The starting design was an 83-residue helical minibinder directed at a bacterial CdiI immunity protein domain-containing protein. It met the target through three helices and its N-terminal loop.

Target sequence: MNLPLTELQQFFGAYFNQDWTAEHSSADEVIDSFLLDSQRDVITTVKMEIIELINTYTNEPEFQNNLFHEQHCYYYYPNQWTSGPSWLNHIIVKFDEHLLKQENPI

Starting binder sequence: QMISAAEFQAYLSAKFPTLDEVKEYMIYLIEEIIKLQEKLKALLEDGNDEENAPAIRMTLKPIKFFTYLLSHAAILYAKKLAQ

The binder's third helix set Phe65 and Phe66 against the target around Gln10, while its Arg57, Lys61 and Lys64 formed salt bridges with target Asp37, Glu23 and Asp19, respectively. The second helix lay along target Leu3 to Leu5, and the first helix and preceding loop covered the target's stretch from Phe68 to Tyr74. All structures and binding outcomes described here were computational predictions, and none was measured. Each variant was built on, and compared with, the best design at that point, termed the parent.

The L69Y mutation replaced a third-helix leucine that rested against target Leu5. With the parent as the baseline, it sharply lowered predicted affinity and was discarded. The variant could not be placed reliably on the target, which suggested that the larger, more polar tyrosine did not fit the space occupied by leucine.

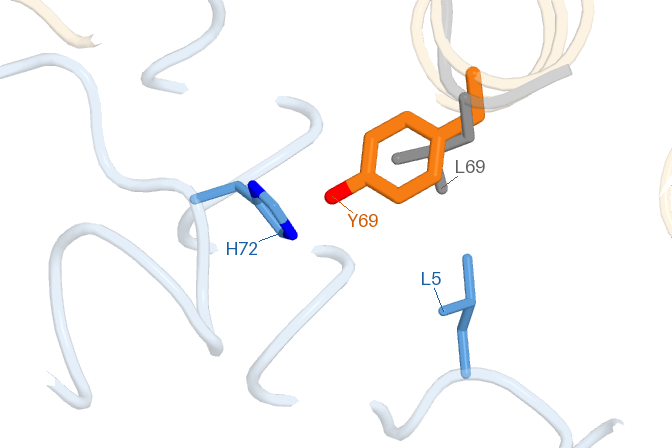
L69Y is shown with the old side chain in gray, the new one in orange and target Leu5 and His72 in blue. These views use one predicted model apiece and draw its polar contacts as dashes; some don't hold up in repeat predictions, and the text doesn't count them.

F65Y added a hydroxyl to binder Phe65, whose ring lay against target Gln10, Gly13, Ala14 and His72. Judged against the parent, it conferred greatly diminished binding in the model and was dropped. No dependable bound arrangement emerged. Glycine and alanine let a ring approach a helix closely, probably leaving the hydroxyl neither room nor a hydrogen-bond partner.

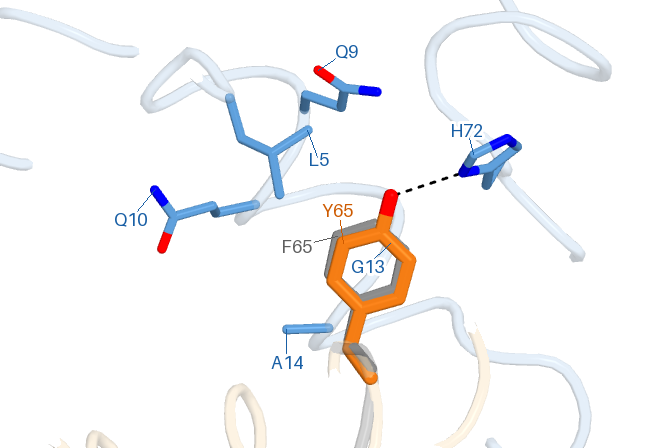
F65Y is shown with target Leu5, Gln9, Gln10, Gly13, Ala14 and His72.

Y28D altered a second-helix tyrosine that covered target Leu3, Pro4 and Leu5 and hydrogen-bonded to the backbone of both leucines. Carrying it, the design was predicted to be a weaker binder than the parent, which was retained. Of those partners, the aspartate touched only Leu3, and the hydrogen bonds were gone. New contacts elsewhere, including binder Leu29 with target Leu3 and binder Glu32 with target Met1, apparently could not replace a ring suited to this nonpolar segment.

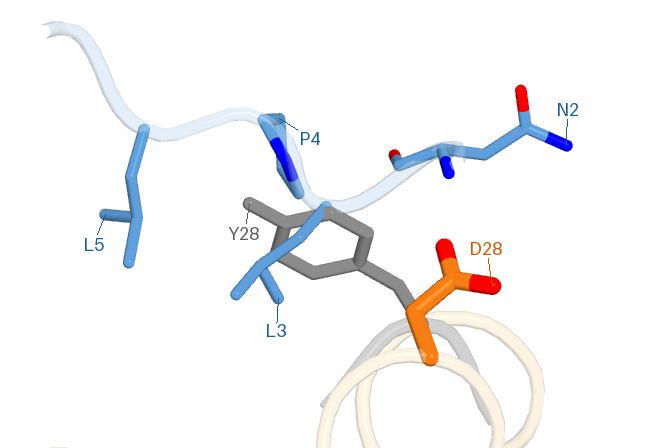
Y28D is shown beside target Asn2, Leu3, Pro4 and Leu5.

R57N exchanged the third-helix arginine that paired with target Asp37 for a shorter, neutral residue. Here the mutation kept predicted binding about steady and was not adopted. The asparagine only grazed Asp37, but binder Lys64 gained a salt bridge with target Glu23, which may have offset the lost pair.

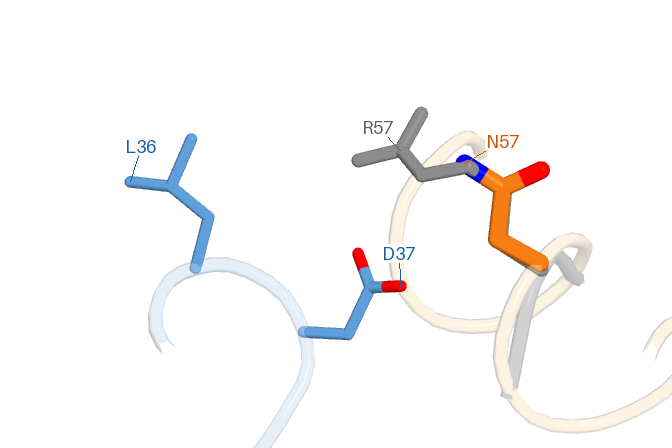
R57N is shown near target Leu36 and Asp37.

R57Y+K61F put aromatic rings in place of that same arginine and of binder Lys61, which lay against target Ala14 and Tyr15 and paired with Glu23. Together the mutations were expected to lower affinity severely, and the parent was kept. No reliable complex was obtained. Because asparagine had been tolerated at position 57, loss of the lysine or the bulk of either ring was a likelier cause than loss of the arginine alone, but these effects were not separated.

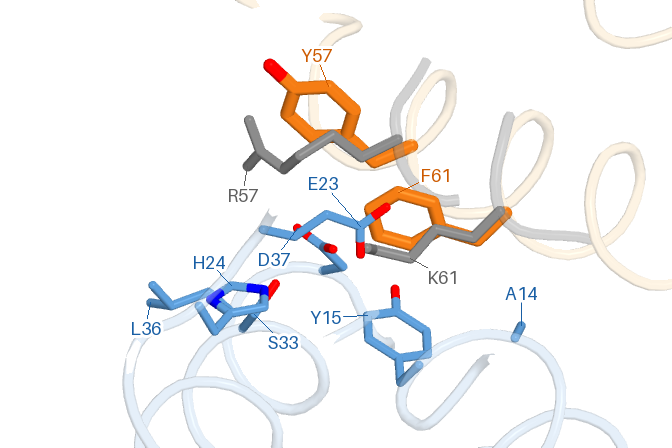
R57Y+K61F is shown with target residues including Ala14, Tyr15, Glu23 and Asp37.

Q1F+Y28I changed binder Gln1, which only brushed target Tyr76, and binder Tyr28, which held target Leu3 to Leu5. Relative to the parent, the pair greatly lowered computed affinity and was rejected. The new phenylalanine settled against Tyr76, whereas the isoleucine scarcely reached Leu3 and made no hydrogen bonds to the target. Neither mutation was tested alone, but the result agreed with Y28D in suggesting that tyrosine's reach and hydroxyl mattered.

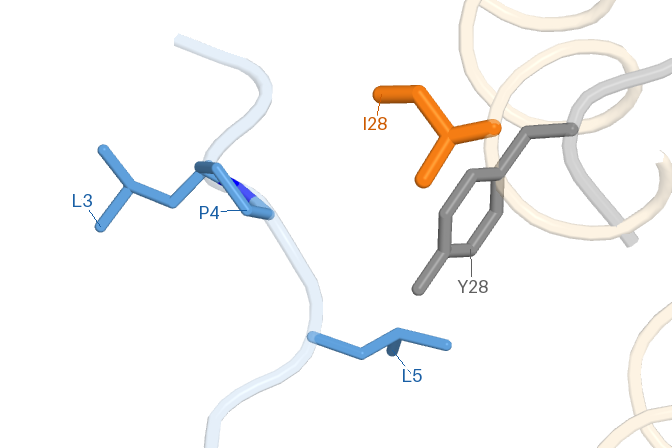
Y28I is shown beside target Leu3, Pro4 and Leu5.

K15A+H72N removed a first-helix lysine that formed a salt bridge with target Glu70 and replaced the binder's own His72, which had no persistent target contact. Judged against the parent, the combination conferred improved predicted binding, and it became the new parent. Binder Ala15 now touched target Met1, binder Tyr11 packed against target Met1 and Glu70, and binder Phe65 reached target Leu5. Binder Asn72 remained without a stable partner. The small alanine may have made room for the target's N-terminus, although this variant alone could not apportion the gain.

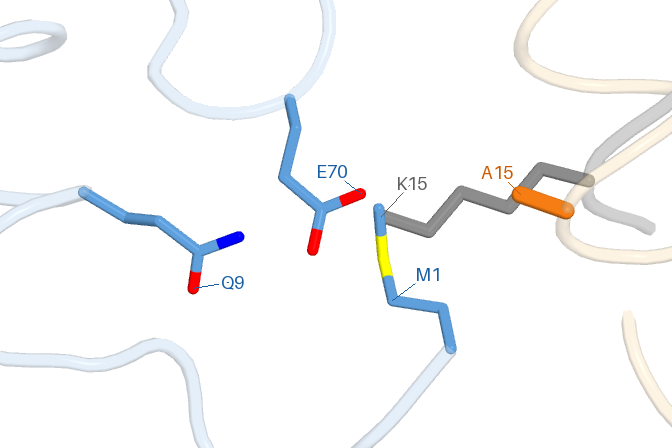
K15A is shown with target Met1, Gln9 and Glu70.

I3Q introduced an amide into the binder's N-terminal loop, where isoleucine leaned on target His69. With this mutation, the design was modelled as a weaker binder than the parent and was set aside. The glutamine touched target His69 and Tyr74 and hydrogen-bonded to Tyr74 and the Phe68 backbone, so lost contacts did not explain the decline. Possibly the new bonds failed to repay the cost of stripping water from the amide.

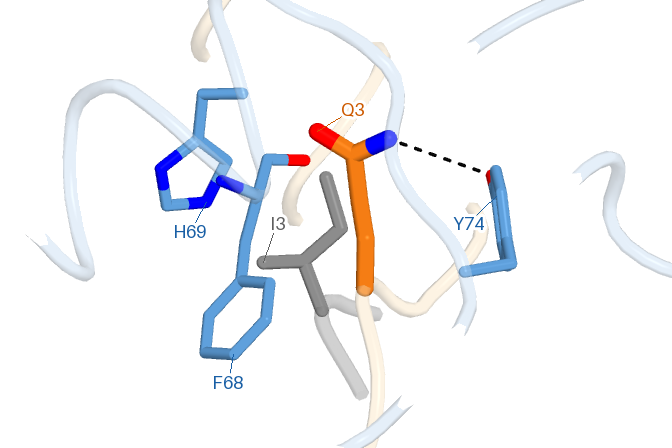
I3Q is shown with target Phe68, His69 and Tyr74.

K64T shortened a third-helix lysine that lay against target Asn17 and Asp19, making a hydrogen bond with the former and a salt bridge with the latter. Here computed binding held roughly steady, and the parent stood. The threonine made no lasting target contact; binder Tyr11 and Ala15 also lost target Met1, and binder Phe65 lost target Leu5. The contacts did not explain this tolerance, although polar pairs exposed to water often contribute little net stability.

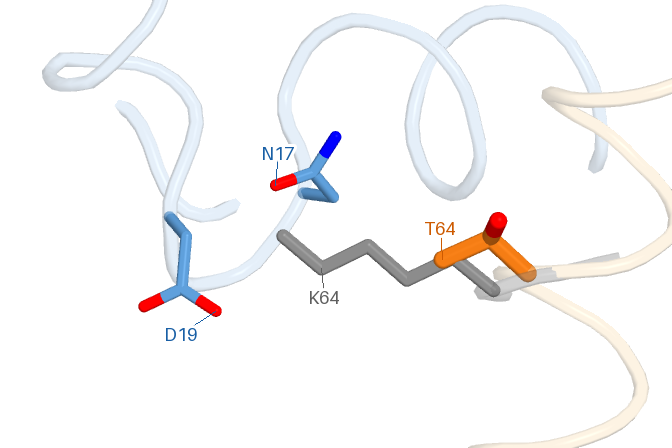
K64T is shown near target Asn17 and Asp19.

A73G removed the methyl group of a third-helix alanine that had no consistent contact with the target. The mutation was expected to leave affinity essentially intact and was not carried forward. Glycine likewise found no target partner, and any cost to helix stability was apparently too small to register.

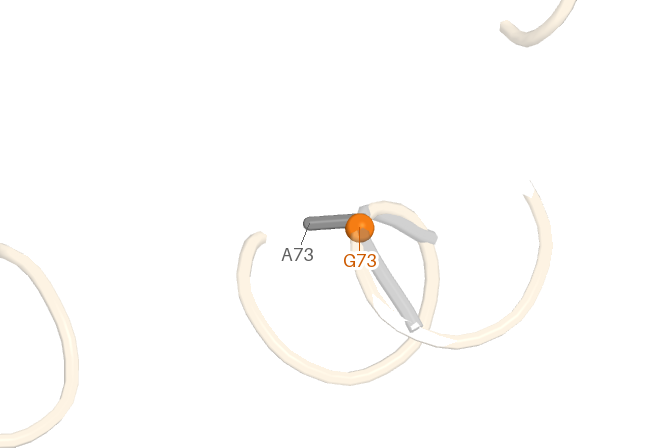
A73G is shown with no target residue close enough to be drawn.

M58I placed a branched side chain in the third helix, where methionine rested on target Asp37. With the parent as the baseline, it raised predicted affinity, and the variant became the parent. Isoleucine kept the Asp37 contact, while binder Lys61 lost its contact with target Ala14, so no new interaction accounted for the gain. Being less flexible than methionine, isoleucine may have given up less freedom on binding.

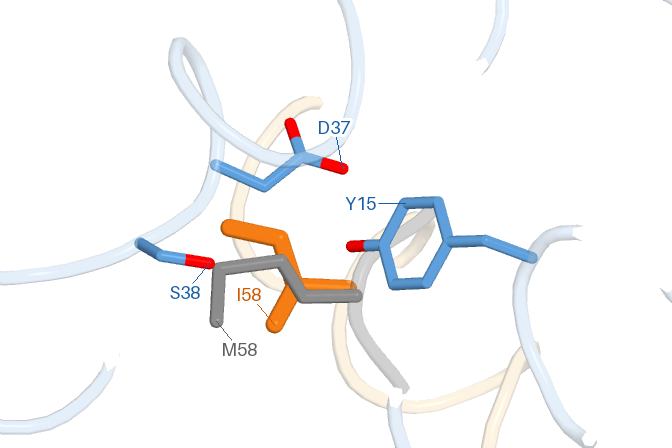
M58I is shown with target Tyr15, Asp37 and Ser38.

E7H replaced a first-helix glutamate that made only glancing contact with target His69. Compared with the parent, it conferred diminished binding in the prediction and was dropped. The new histidine was similarly marginal to His69, and binder Ile3 and Tyr68 both gained packing against target Tyr74. These contacts offered no clear reason for the loss.

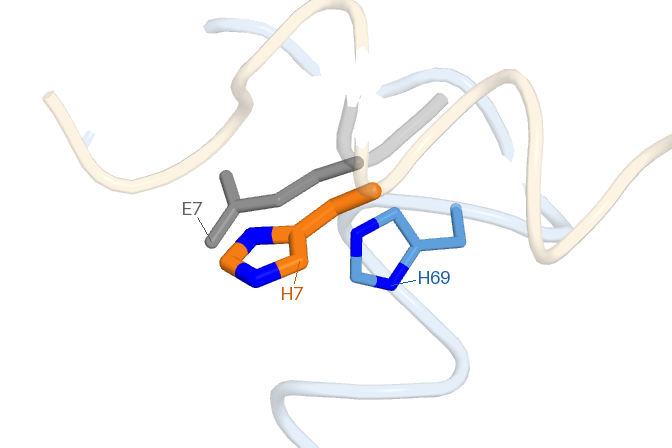
E7H is shown beside target His69.

E24D+F65Y shortened binder Glu24, which skimmed target Leu3, and again added a hydroxyl to binder Phe65, by then surrounded by target Leu5, Gln9, Gln10, Gly13, Ala14 and His72. Carrying both, the design was predicted to be a far weaker binder than the parent and was discarded. Its position on the target could not be established. F65Y alone had behaved the same way, making it the likely cause, though a contribution from E24D was not excluded.

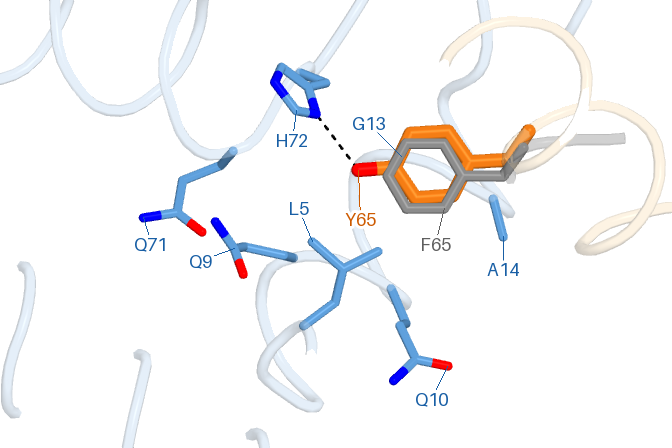
F65Y is shown among target residues including Leu5, Gln10, Gly13, Ala14 and His72.

M2P put proline in the binder's N-terminal loop, where methionine touched target Phe68, Tyr74 and Tyr76. Here the mutation kept modelled binding about level and was not retained. Proline contacted only Tyr74, suggesting that methionine's wider coverage added little or that a stiffer loop compensated.

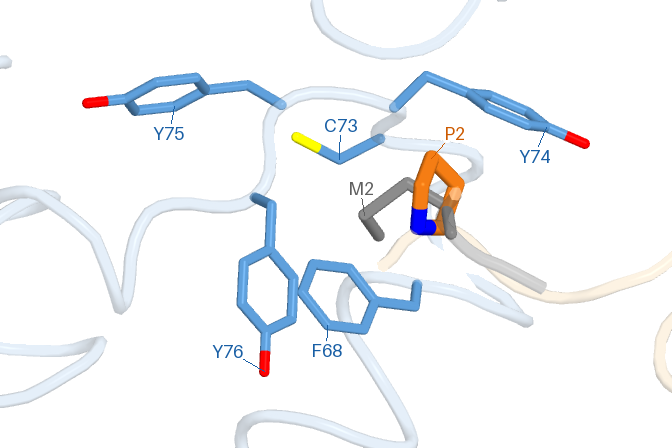
M2P is shown with target residues including Phe68, Tyr74 and Tyr76.

A15K restored the original lysine in place of the binder alanine that contacted target Met1. The reversion was expected to lower affinity, so alanine stayed. Lysine touched target Asn2 and regained its salt bridge with target Glu70, to which binder Tyr11 again hydrogen-bonded. However, binder positions 11 and 15 lost target Met1, and binder Phe65 gave up target Leu5 as binder Leu69 regained it. Because binder Asn72 remained, this variant isolated a benefit of alanine at position 15, probably because nonpolar packing around Met1 was worth more than the charge pair.

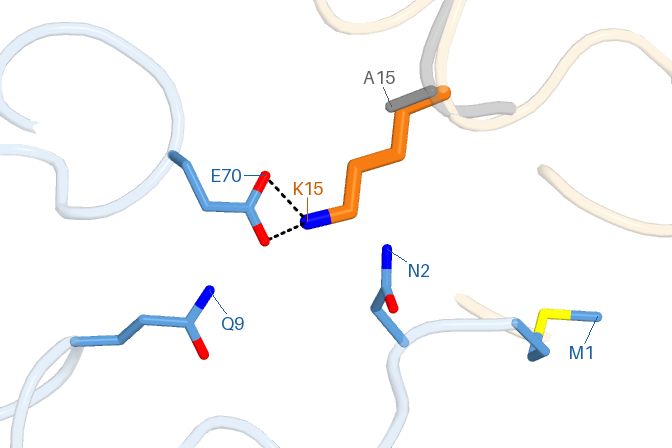
A15K is shown with target Met1, Asn2, Gln9 and Glu70.

P62K replaced a proline within the third helix that hardly reached target Ala14. Against the parent as baseline, it raised computed affinity and was carried forward. The lysine lay along target Gln10 and hydrogen-bonded to it, while binder Pro54 and Arg57 gained packing against target Asp37. The benefit may have come from the new bond, from better seating of a helix relieved of an internal proline, or from both.

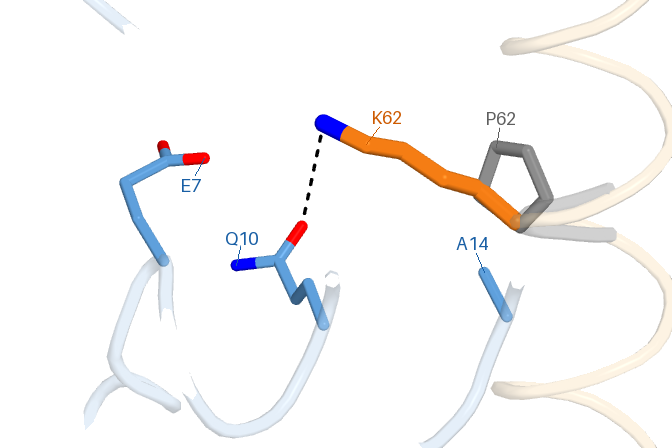
P62K is shown with target Glu7, Gln10 and Ala14.

M2P was then made in this new parent, where binder Met2 still lay against target Phe68, Tyr74 and Tyr76. Carrying it, the binder was predicted to be about as strong as the parent, which was kept. This time proline preserved all of those contacts. Similar outcomes with narrow and broad coverage suggested that the extent of packing at this position mattered little.

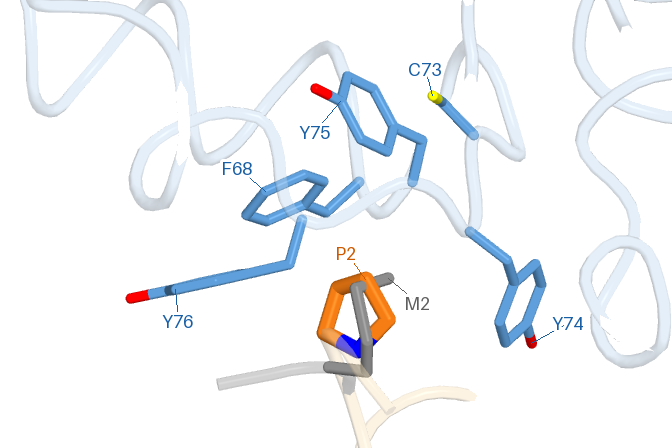
M2P is shown beside target Phe68, Cys73, Tyr74, Tyr75 and Tyr76.

A5E added a negative charge in place of a first-helix alanine that had no regular target partner. Here predicted binding remained about steady, and the mutation was not adopted. The glutamate also made no sustained contact, presumably because it faced solvent.

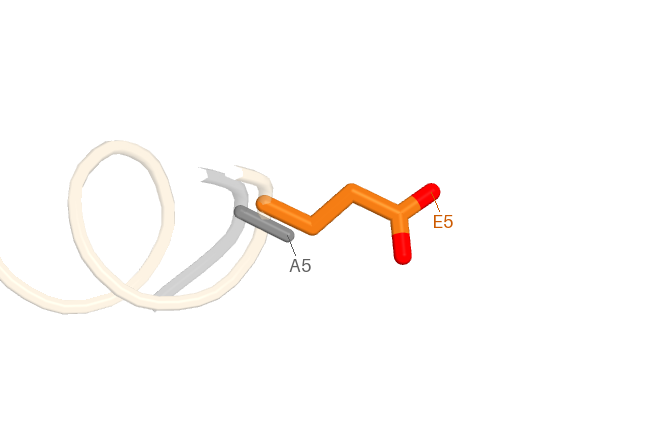
A5E is shown with no target residue near enough to appear.

The best design overall carried K15A+M58I+P62K+H72N. It was predicted to bind far better than the starting design, and its interface was modelled with confidence.

Final binder sequence: QMISAAEFQAYLSAAFPTLDEVKEYMIYLIEEIIKLQEKLKALLEDGNDEENAPAIRITLKKIKFFTYLLSNAAILYAKKLAQ

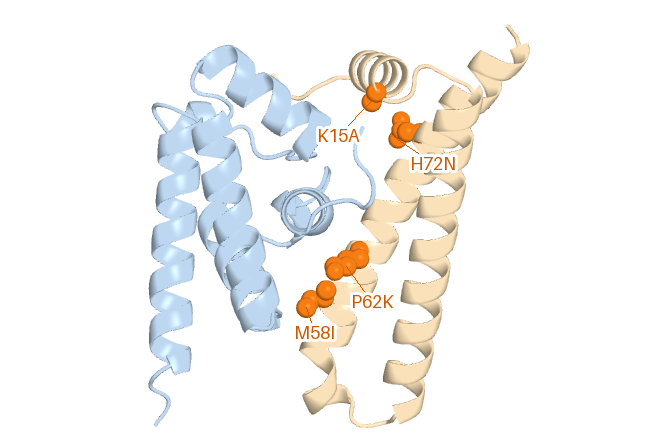
The final complex is shown with the target in pale blue, the binder in pale orange and the side chains that differ from the start as orange spheres.

Taken together, the predictions favored an interface built on aromatic residues. Binder Phe65 lay over target Gly13 and Ala14, supported by binder Phe66 on target Leu5 and Gln10, while binder Tyr28 supplied both packing and backbone hydrogen bonding along target Leu3 to Leu5. Around these, the preferred binder residues were a small alanine at 15 beside target Met1, a nonpolar isoleucine at 3 against target His69, a branched isoleucine at 58 against target Asp37, and lysine rather than proline at 62 to reach target Gln10. Binder positions 2, 5, 57, 64 and 73 tolerated the single mutations tried.

The predictions argued against tyrosine at binder position 65 or 69, a shorter side chain at 28, histidine at 7, and aromatic rings at 57 and 61 together, which left binder Lys61 as the safer partner for target Glu23. Extra salt bridges and hydrogen bonds did not reliably improve modelled binding, and designs fared better when close nonpolar packing was preserved.